# Fitting an antibody to a MazG-like protein

The surface this antibody covers is mostly helical, with charged side chains scattered among aromatic and aliphatic ones and a few loop residues joining in. It belongs to a bacterial NTP pyrophosphohydrolase MazG-like domain-containing protein. Nobody has measured binding here: structures and outcomes alike are computed predictions.

Target: MDFQTIVTKAVGIRNKYSELEKKKYGKEWTKEQVMEGFVGDVGDLMKLVMSKSGIRNIDNVDEKLAHELSDCFWCVIVLAQKYGVNLEEAFMKSMEELEKRIAVETTA

Starting antibody Fv: VH: QVQLQQSGTELVMPGASVKMSCKASGYTFAHDYSHWVKQRPGQGLEWIGSIDMKDGEASHNEKFKGKATLTVDESSSTAYMQLSSLTSEDSAVYFCSRQRPFKDAMEYWGQGTSVTVSS VL: DIVLTQSPAILSVSPGERVSFSCRASQNVEDFLHWYQQRTNESPRLIIKYVSRSESGIPSRFSGSGSGTDFTLSINSVESEDIADYYCQQAYELPETFGGGTKLELK

Predicted structure:
């Protein structure tokens, strides 16, 4: 499965929710509201991470963690799409720059 | 940790109006929806309506149109519900709840406001 | 309006037993079906969202399943703290609606 297939599925799910939101509320969630949803998901993820480290006691933490990581990933893809960012290109460029920086630091 | 604090118990006469409040504290999202839910003694939960905390747009259960009026004060993160023309059928506990953007579940709940309409 | 029918009205079980709560919708609500727990004199608490997603802090003995119009909440080993009323709720369309509730009690 390539990254474009993942993006297409994630955006397709967002579009289905947008149609339901328009029918229910007369408007869809804005990109600012998507960002607020992502912050909430990060907060939920933090609780699960703290449980894995023994700080919080949460049952079924492994299953809940996988689910919450997936939700966060979906939010990032949706945000990239709404802001016109090619996420794969941006990610690969960032990683290549880091690889160059690491190579310089290890040869100095 | 959103915490919802509702206004206190109301004892009112038939035909009067009452306005109750629901104030959020802690970290809150600017675009939350506030919901109002009725529960008469020994009975189940009934959805009254919801209101967008940012722009004040409300949706009502048709059963409660004309009975309940929903408003907000965004700056204090407070939602309000006014019940008019009270009858004994309005005697109930009224809960507020908050729904985060991008989520459809009522995640946070207030402690309830008890309204008793005396005969 | 979408009607949610919960059955049975009362479940009487012994501690450690498995229990299931039924919720049936009058029309397809997709996965916009949520479950709430309400202990005596308390506010409702969200326990399961989107049919099967448990909230953080909810014990693993709680699970949800189903799709479309038929939904089930299960507790695989009932504990005394689970004594409460349980409600399903749909958020698929307005007005949002709740089921009539199922009371869980110990024998």
């Amino acid at each position: 499965m390539d990254f474009q297939t993942i993006v297409t599925k994630a955006v397709g799910i967002r579009n289905k929710y947008s149609e339901l939101e328009k029918k229910k509320y007369g408007k869809e969630w804005t990109k600012e509201q998507v960002m607020e949803g992502f912050v909430g998901d990060v907060g939920d993820l933090m609780k699960l991470v703290m449980s894995k480290s023994g700080i919080r006691n949460i049952d079924n933490v492994d299953e809940k963690l996988a689910h919450e990581l997936s939700d966060c990933f979906w939010c990032v893809i949706v945000l990239a799409q709404k802001y016109g960012v090619n996420l794969e290109e941006a990610f690969m460029k960032s990683m290549e720059e880091l690889e160059k920086r690491i190579a310089v630091e290890t040869t100095a | 940790q959103v915490q919802l604090q509702q206004s206190g118990t109301e004892l009112v006469m038939p035909g009067a109006s009452v306005k109750m409040s629901c104030k959020a504290s802690g970290y809150t999202f600017a675009h939350d929806y506030s919901h109002w839910v009725k529960q008469r003694p020994g009975q189940g939960l009934e959805w009254i309506g919801s209101i967008d905390m940012k722009d004040g747009e409300a949706s009502h259960n048709e059963k409660f149109k004309g009975k309940a009026t929903l408003t907000v004060d965004e700056s204090s993160s407070t939602a309000y519900m006014q019940l008019s023309s009270l009858t004994s059928e309005d005697s109930a506990v009224y809960f507020c709840s908050r729904q985060r953007p991008f989520k459809d579940a009522m995640e946070y709940w207030g402690q309830g406001t008890s309204v008793t309409v005396s005969s | 309006d979408i009607v949610l029918t919960q059955s049975p009205a009362i479940l009487s079980v012994s501690p450690g037993e498995r229990v299931s709560f039924s919720c049936r919708a009058s029309q397809n609500v997709e996965d916009f079906l949520h479950w709430y727990q309400q202990r005596t004199n308390e506010s409702p608490r969200l326990i399961i969202k989107y049919v099967s997603r448990s909230e953080s802090g909810i014990p693993s003995r709680f699970s949800g399943s189903g799709s479309g119009t038929d939904f089930t909440l299960s507790i695989n080993s009932v504990e005394s703290e689970d004594i409460a009323d349980y409600y399903c709720q749909q958020a698929y369309e307005l007005p949002e609606t709740f089921g009539g509730g199922t009371k869980l009690e110990l024998k």

Antibody residues carry H: (heavy) or L: (light), and target residues have no prefix. Numbering is sequential along each chain. Each design builds on, and is compared with, the best so far: the working design.

## Design 1

Q: H:Tyr33 rests against Tyr25 and Trp29, and L:Phe32 against Tyr17 and Leu20. What does H:p.Tyr33Pro/L:p.Phe32Leu do?

A: It underperforms badly in silico, leaving no reliable binding pose. Proline may distort CDR-H1, though the two effects cannot be separated.

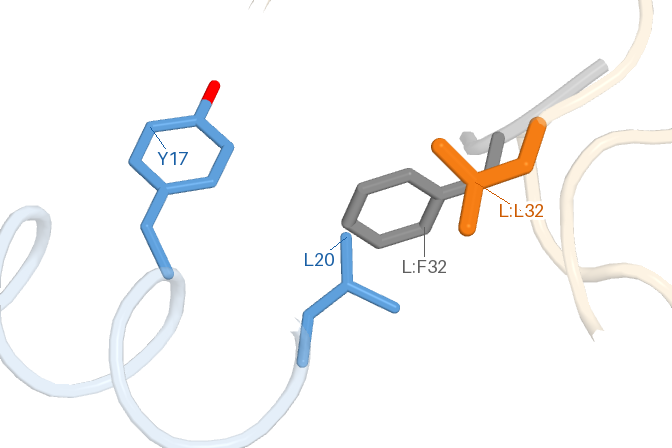
L:p.Phe32Leu beside Tyr17 and Leu20, with the old side chain gray, the new one orange and target residues blue. Only one of the repeated predictions is pictured each time, with dashes for its possible hydrogen bonds; the description keeps to bonds found in a majority of the models.

## Design 2

Q: H:Asp55, in CDR-H2, forms a salt bridge with Lys27. How does H:p.Asp55Trp fare?

A: It is predicted to impair binding severely, and the antibody's placement becomes uncertain. The bulky indole may be hard to accommodate beside this target loop.

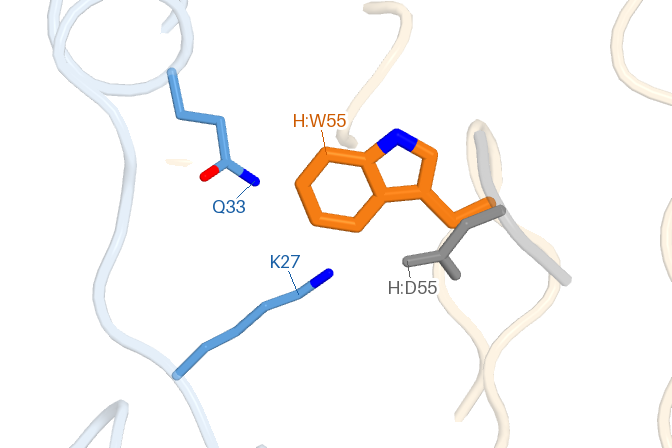
H:p.Asp55Trp with Lys27 and Gln33.

## Design 3

Q: What happens when H:p.Tyr33Ile replaces the ring lying against Tyr25 and Trp29?

A: Predicted binding is essentially unchanged, and the edit is dropped. Isoleucine keeps only Trp29, while the H:Asp52–Lys27 salt bridge and H:Phe102–Cys75 contact disappear. A smaller hydrophobe apparently suffices.

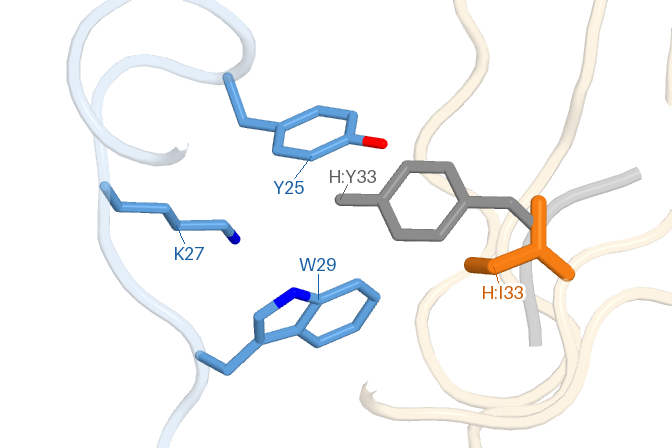
H:p.Tyr33Ile with Tyr25, Lys27 and Trp29.

## Design 4

Q: In CDR-L1, L:Glu30 grazes Leu20, while L:Phe32 sits against Tyr17 and Leu20. What about L:p.Glu30Asp/L:p.Phe32Leu?

A: The pair is expected to enhance affinity and enters the working design. L:Asp30 brushes Lys16 and Leu20, and L:Leu32 only skims the ring's former partners. Between them, L:Asp31 gains a hydrogen bond to Tyr17, though elsewhere H:Asp52 loses Lys27. Smaller side chains may let the loop settle differently.

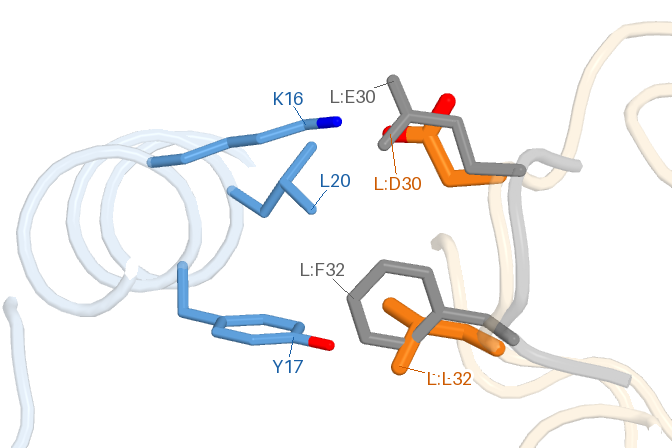
L:p.Glu30Asp/L:p.Phe32Leu with Lys16, Tyr17 and Leu20.

## Design 5

Q: H:Tyr33 contacts Tyr25 and Trp29, and the L:Ala91 backbone hydrogen-bonds to Lys24. What follows from H:p.Tyr33Trp/L:p.Ala91Asp?

A: This is computed to be highly unfavorable, with no dependable complex to inspect. Crowding by the larger ring or a poorly accommodated charge in CDR-L3 could be responsible.

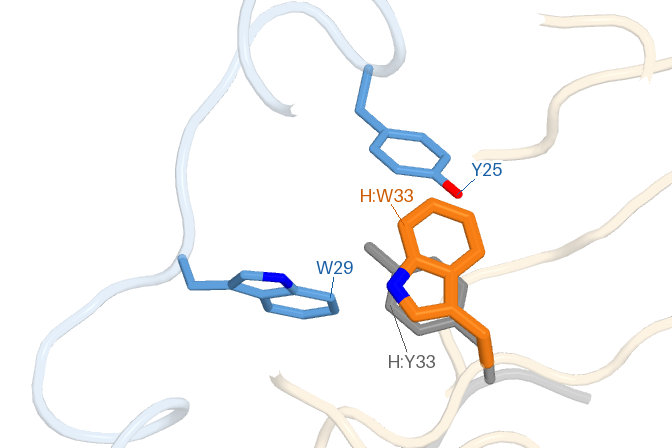
H:p.Tyr33Trp with Tyr25 and Trp29.

## Design 6

Q: H:p.Tyr33Asp/L:p.Leu32Ile changes that same tyrosine and the leucine skimming Tyr17 and Leu20. What is the result?

A: It is expected to hurt greatly, and no convincing pose emerges. Aspartate may suit the aromatic neighbors poorly, but isoleucine's branching could also disturb CDR-L1.

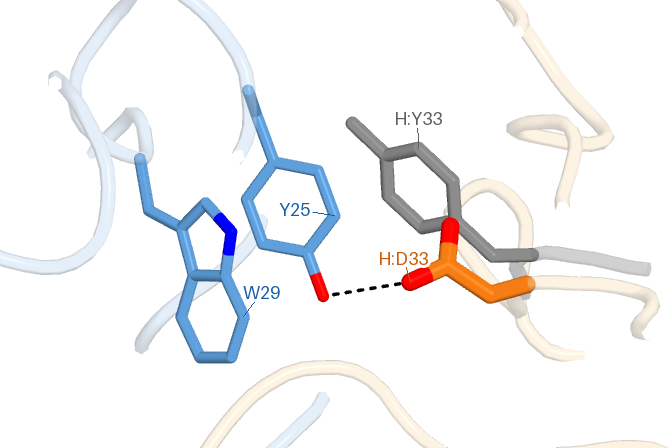
H:p.Tyr33Asp with Tyr25 and Trp29.

## Design 7

Q: Salt bridges join H:Asp55 to Lys27 and L:Arg53 to Asp71. How does H:p.Asp55Ser/L:p.Arg53Lys compare?

A: It roughly ties in silico and is set aside. Lysine preserves the Asp71 bridge, while serine finds no lasting partner, suggesting that the H:Asp55 bridge is dispensable.

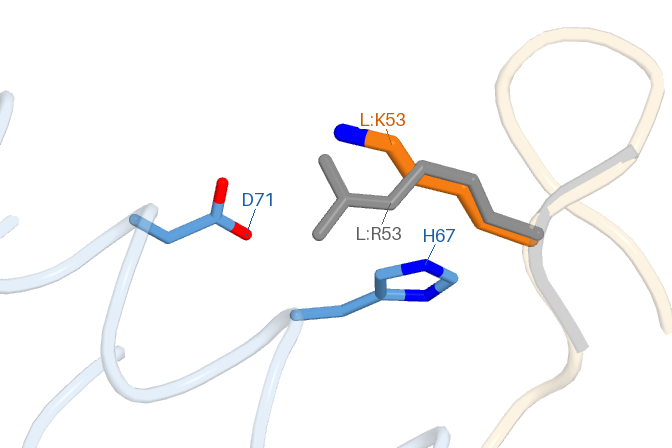
L:p.Arg53Lys with His67 and Asp71.

## Design 8

Q: H:Tyr27 leans on Val39, and L:Asp31 hydrogen-bonds to Tyr17. What does H:p.Tyr27Ala/L:p.Asp31Leu change?

A: Expected affinity hardly moves, so the working design stands. Alanine loses contact and leucine merely brushes Tyr17. Neither original interaction seems essential.

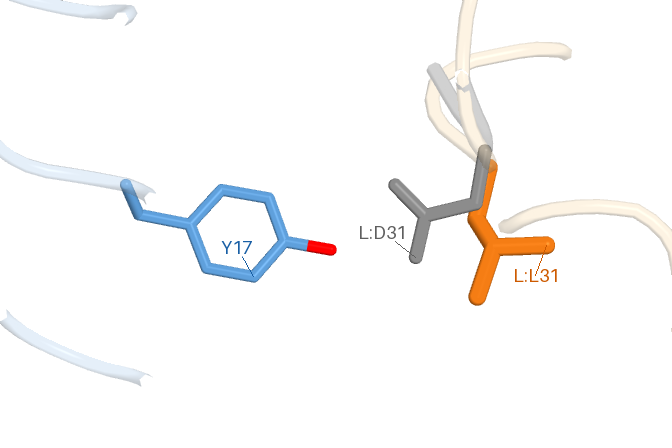
L:p.Asp31Leu with Tyr17.

## Design 9

Q: In CDR-L3, L:Tyr92 covers Leu20, and L:Glu96 lies against Lys24 in a salt bridge. What comes of L:p.Tyr92Thr/L:p.Glu96Lys?

A: The pair is expected to reduce affinity sharply, and the binding mode is unresolved. A lysine facing Lys24 would plausibly repel it, although losing the ring may also matter.

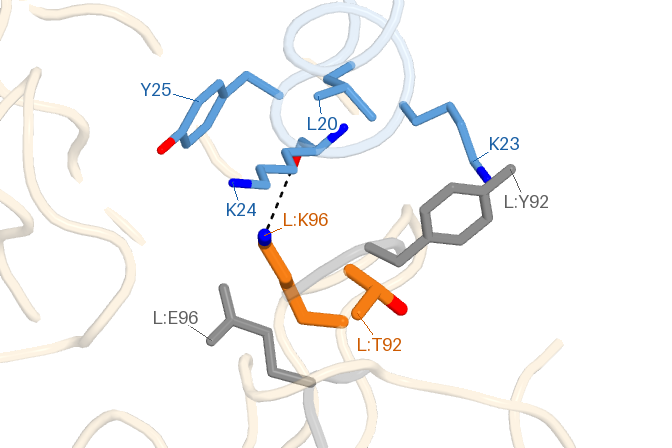
L:p.Tyr92Thr/L:p.Glu96Lys with Leu20, Lys23, Lys24 and Tyr25.

## Design 10

Q: H:Lys103, in CDR-H3, pairs its charge with Asp41. What is the effect of H:p.Lys103Phe?

A: It underperforms in silico. Phenylalanine makes no consistent contact, and L:Asp31 loses its Tyr17 bond. H:Asp52 regains Lys27 and H:Pro101 meets Trp29, but these apparently cannot replace the Asp41 salt bridge.

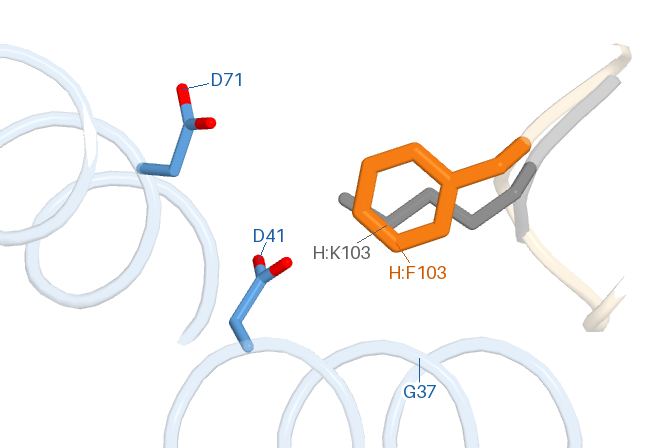
H:p.Lys103Phe with Gly37, Asp41 and Asp71.

## Design 11

Q: H:Phe102 nestles among Arg14, Trp29, Val34, Gly37, Trp74 and Cys75. How does H:p.Phe102Met do?

A: It is predicted to improve binding and is carried forward. Methionine keeps all those partners except Cys75. H:His31 gains hydrogen bonds to Gln33 and Glu36, and H:Asp52 recovers Lys27, while H:Phe29 leaves Val39. A flexible hydrophobe may fill this pocket while letting nearby loops adjust.

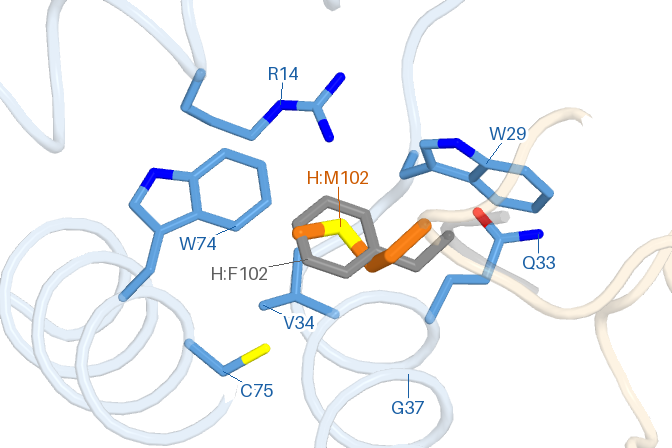
H:p.Phe102Met with Arg14, Trp29, Val34, Gly37, Trp74 and Cys75.

## Design 12

Q: L:Asp31 now only grazes Tyr17. What happens with L:p.Asp31Gly?

A: The edit is computed to be neutral and is not kept. Glycine has no stable contact, while L:Ser56 picks up Ile58. The aspartate probably contributes little here.

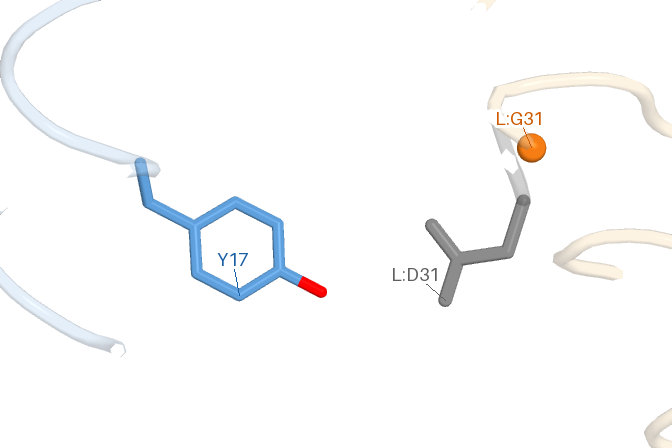
L:p.Asp31Gly with Tyr17.

## Design 13

Q: H:Tyr33 still touches Tyr25 and Trp29, whereas H:Asp104 has no regular target partner. What about H:p.Tyr33Ile/H:p.Asp104Thr?

A: This outperforms the working design in silico and replaces it. Neither new residue holds a contact. H:Phe29 regains Val39, H:Met102 reaches Gln33, H:His31 trades its recent hydrogen bonds for a different one to Gln33, and H:Asp52 loses Lys27. These shifts do not clearly explain the gain. Isoleucine's earlier neutrality hints at a role for threonine, but the background differs.

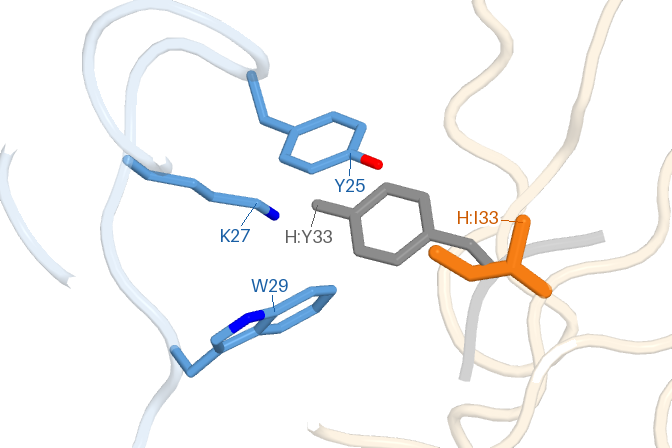
H:p.Tyr33Ile with Tyr25, Lys27 and Trp29.

## Design 14

Q: H:Met102 lies among Trp29, Gln33, Val34, Gly37 and Trp74. Where does H:p.Met102Gly lead?

A: The edit is computed to be unfavorable. Glycine only just reaches Trp29, Gln33 and Gly37, presumably leaving empty the pocket that methionine or phenylalanine fills.

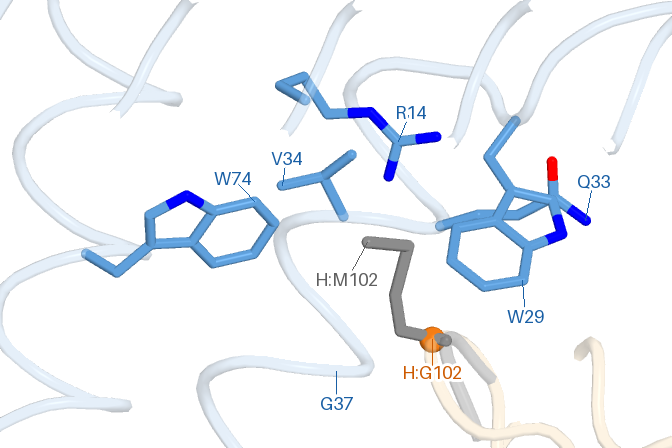
H:p.Met102Gly with Trp29, Gln33, Val34, Gly37 and Trp74.

## Design 15

Q: H:Asp52 now lightly touches Gln33, and H:Asp55 bridges to Lys27. How does H:p.Asp52Ile/H:p.Asp55Thr fare?

A: The pair is expected to help, and both edits stay. H:Ile52 settles against Trp29, H:Thr55 has no persistent contact, and H:His31 switches its hydrogen bond from Gln33 to Glu36. Nonpolar packing on the indole plausibly outweighs the lost salt bridge, though neither edit is tested alone.

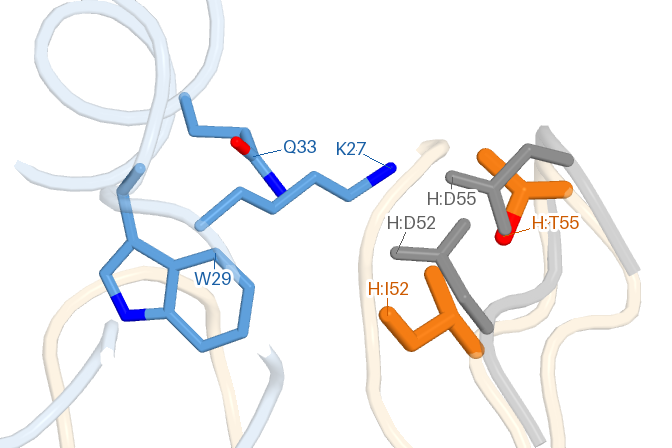
H:p.Asp52Ile/H:p.Asp55Thr with Lys27, Trp29 and Gln33.

## Design 16

Q: H:Ser59 makes glancing contact with Tyr25, as L:Glu55 does with Lys64. What does H:p.Ser59Arg/L:p.Glu55Gln do?

A: Predicted binding stays level, and neither edit is retained. Arginine lies against Tyr25 and hydrogen-bonds to its backbone, while L:Gln55 bonds to Lys64 through its own backbone. These bonds may merely repay the cost of displacing water.

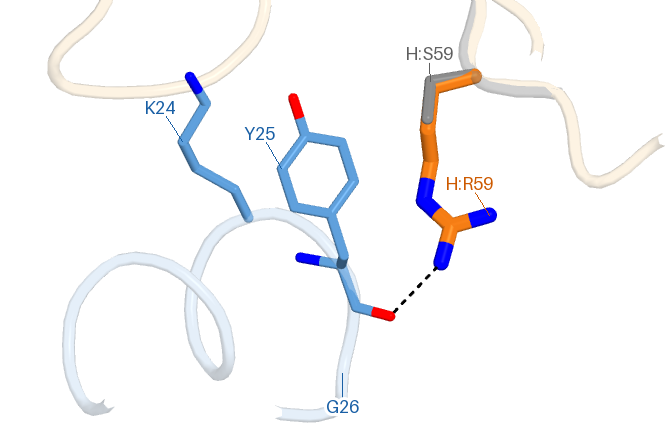
H:p.Ser59Arg with Lys24, Tyr25 and Gly26.

## The resulting antibody

Design 15 is the overall best, far outperforming the start in silico with a confidently modelled interface. It carries H:p.Tyr33Ile/H:p.Asp52Ile/H:p.Asp55Thr/H:p.Phe102Met/H:p.Asp104Thr and L:p.Glu30Asp/L:p.Phe32Leu.

Final sequence: VH: QVQLQQSGTELVMPGASVKMSCKASGYTFAHDISHWVKQRPGQGLEWIGSIIMKTGEASHNEKFKGKATLTVDESSSTAYMQLSSLTSEDSAVYFCSRQRPMKTAMEYWGQGTSVTVSS VL: DIVLTQSPAILSVSPGERVSFSCRASQNVDDLLHWYQQRTNESPRLIIKYVSRSESGIPSRFSGSGSGTDFTLSINSVESEDIADYYCQQAYELPETFGGGTKLELK

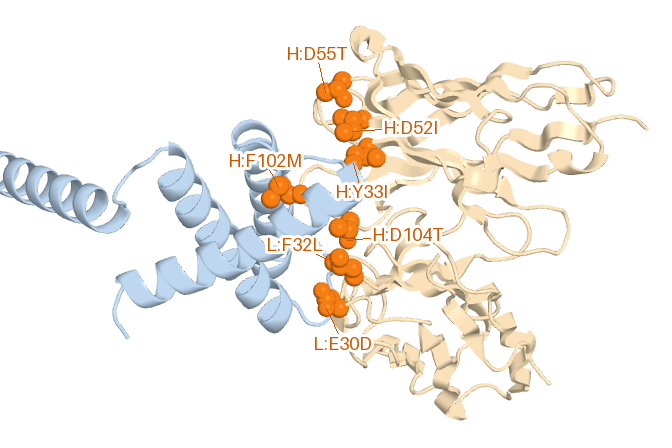
The final complex, with the target pale blue, the antibody pale orange and side chains that differ from the start as orange spheres.

## What this target wants

The predictions favor hydrophobic side chains around Trp29. At H:102, methionine is preferred to phenylalanine or glycine, and H:Ile33 and H:Ile52 meet the same tryptophan in the final model. Nearby, the unedited H:Phe29, H:His31 and H:Pro101 cover Glu36, while L:Leu32 and L:Tyr92 cover Leu20.

They also favor complementary charges: lysine at H:103 for Asp41, glutamate at L:96 for Lys24, and arginine or lysine at L:53 for Asp71. The H:Arg100–Asp44 and H:Glu57–Lys27 bridges persist but are untested. H:27 and L:31 appear tolerant, and H:55 accepts small polar residues.

The models argue against emptying the H:102 pocket, swapping the H:103 charge for phenylalanine, or placing tryptophan at H:55. Proline, tryptophan or aspartate at H:33, aspartate at L:91 and lysine at L:96 also look risky, though each appears only alongside another edit.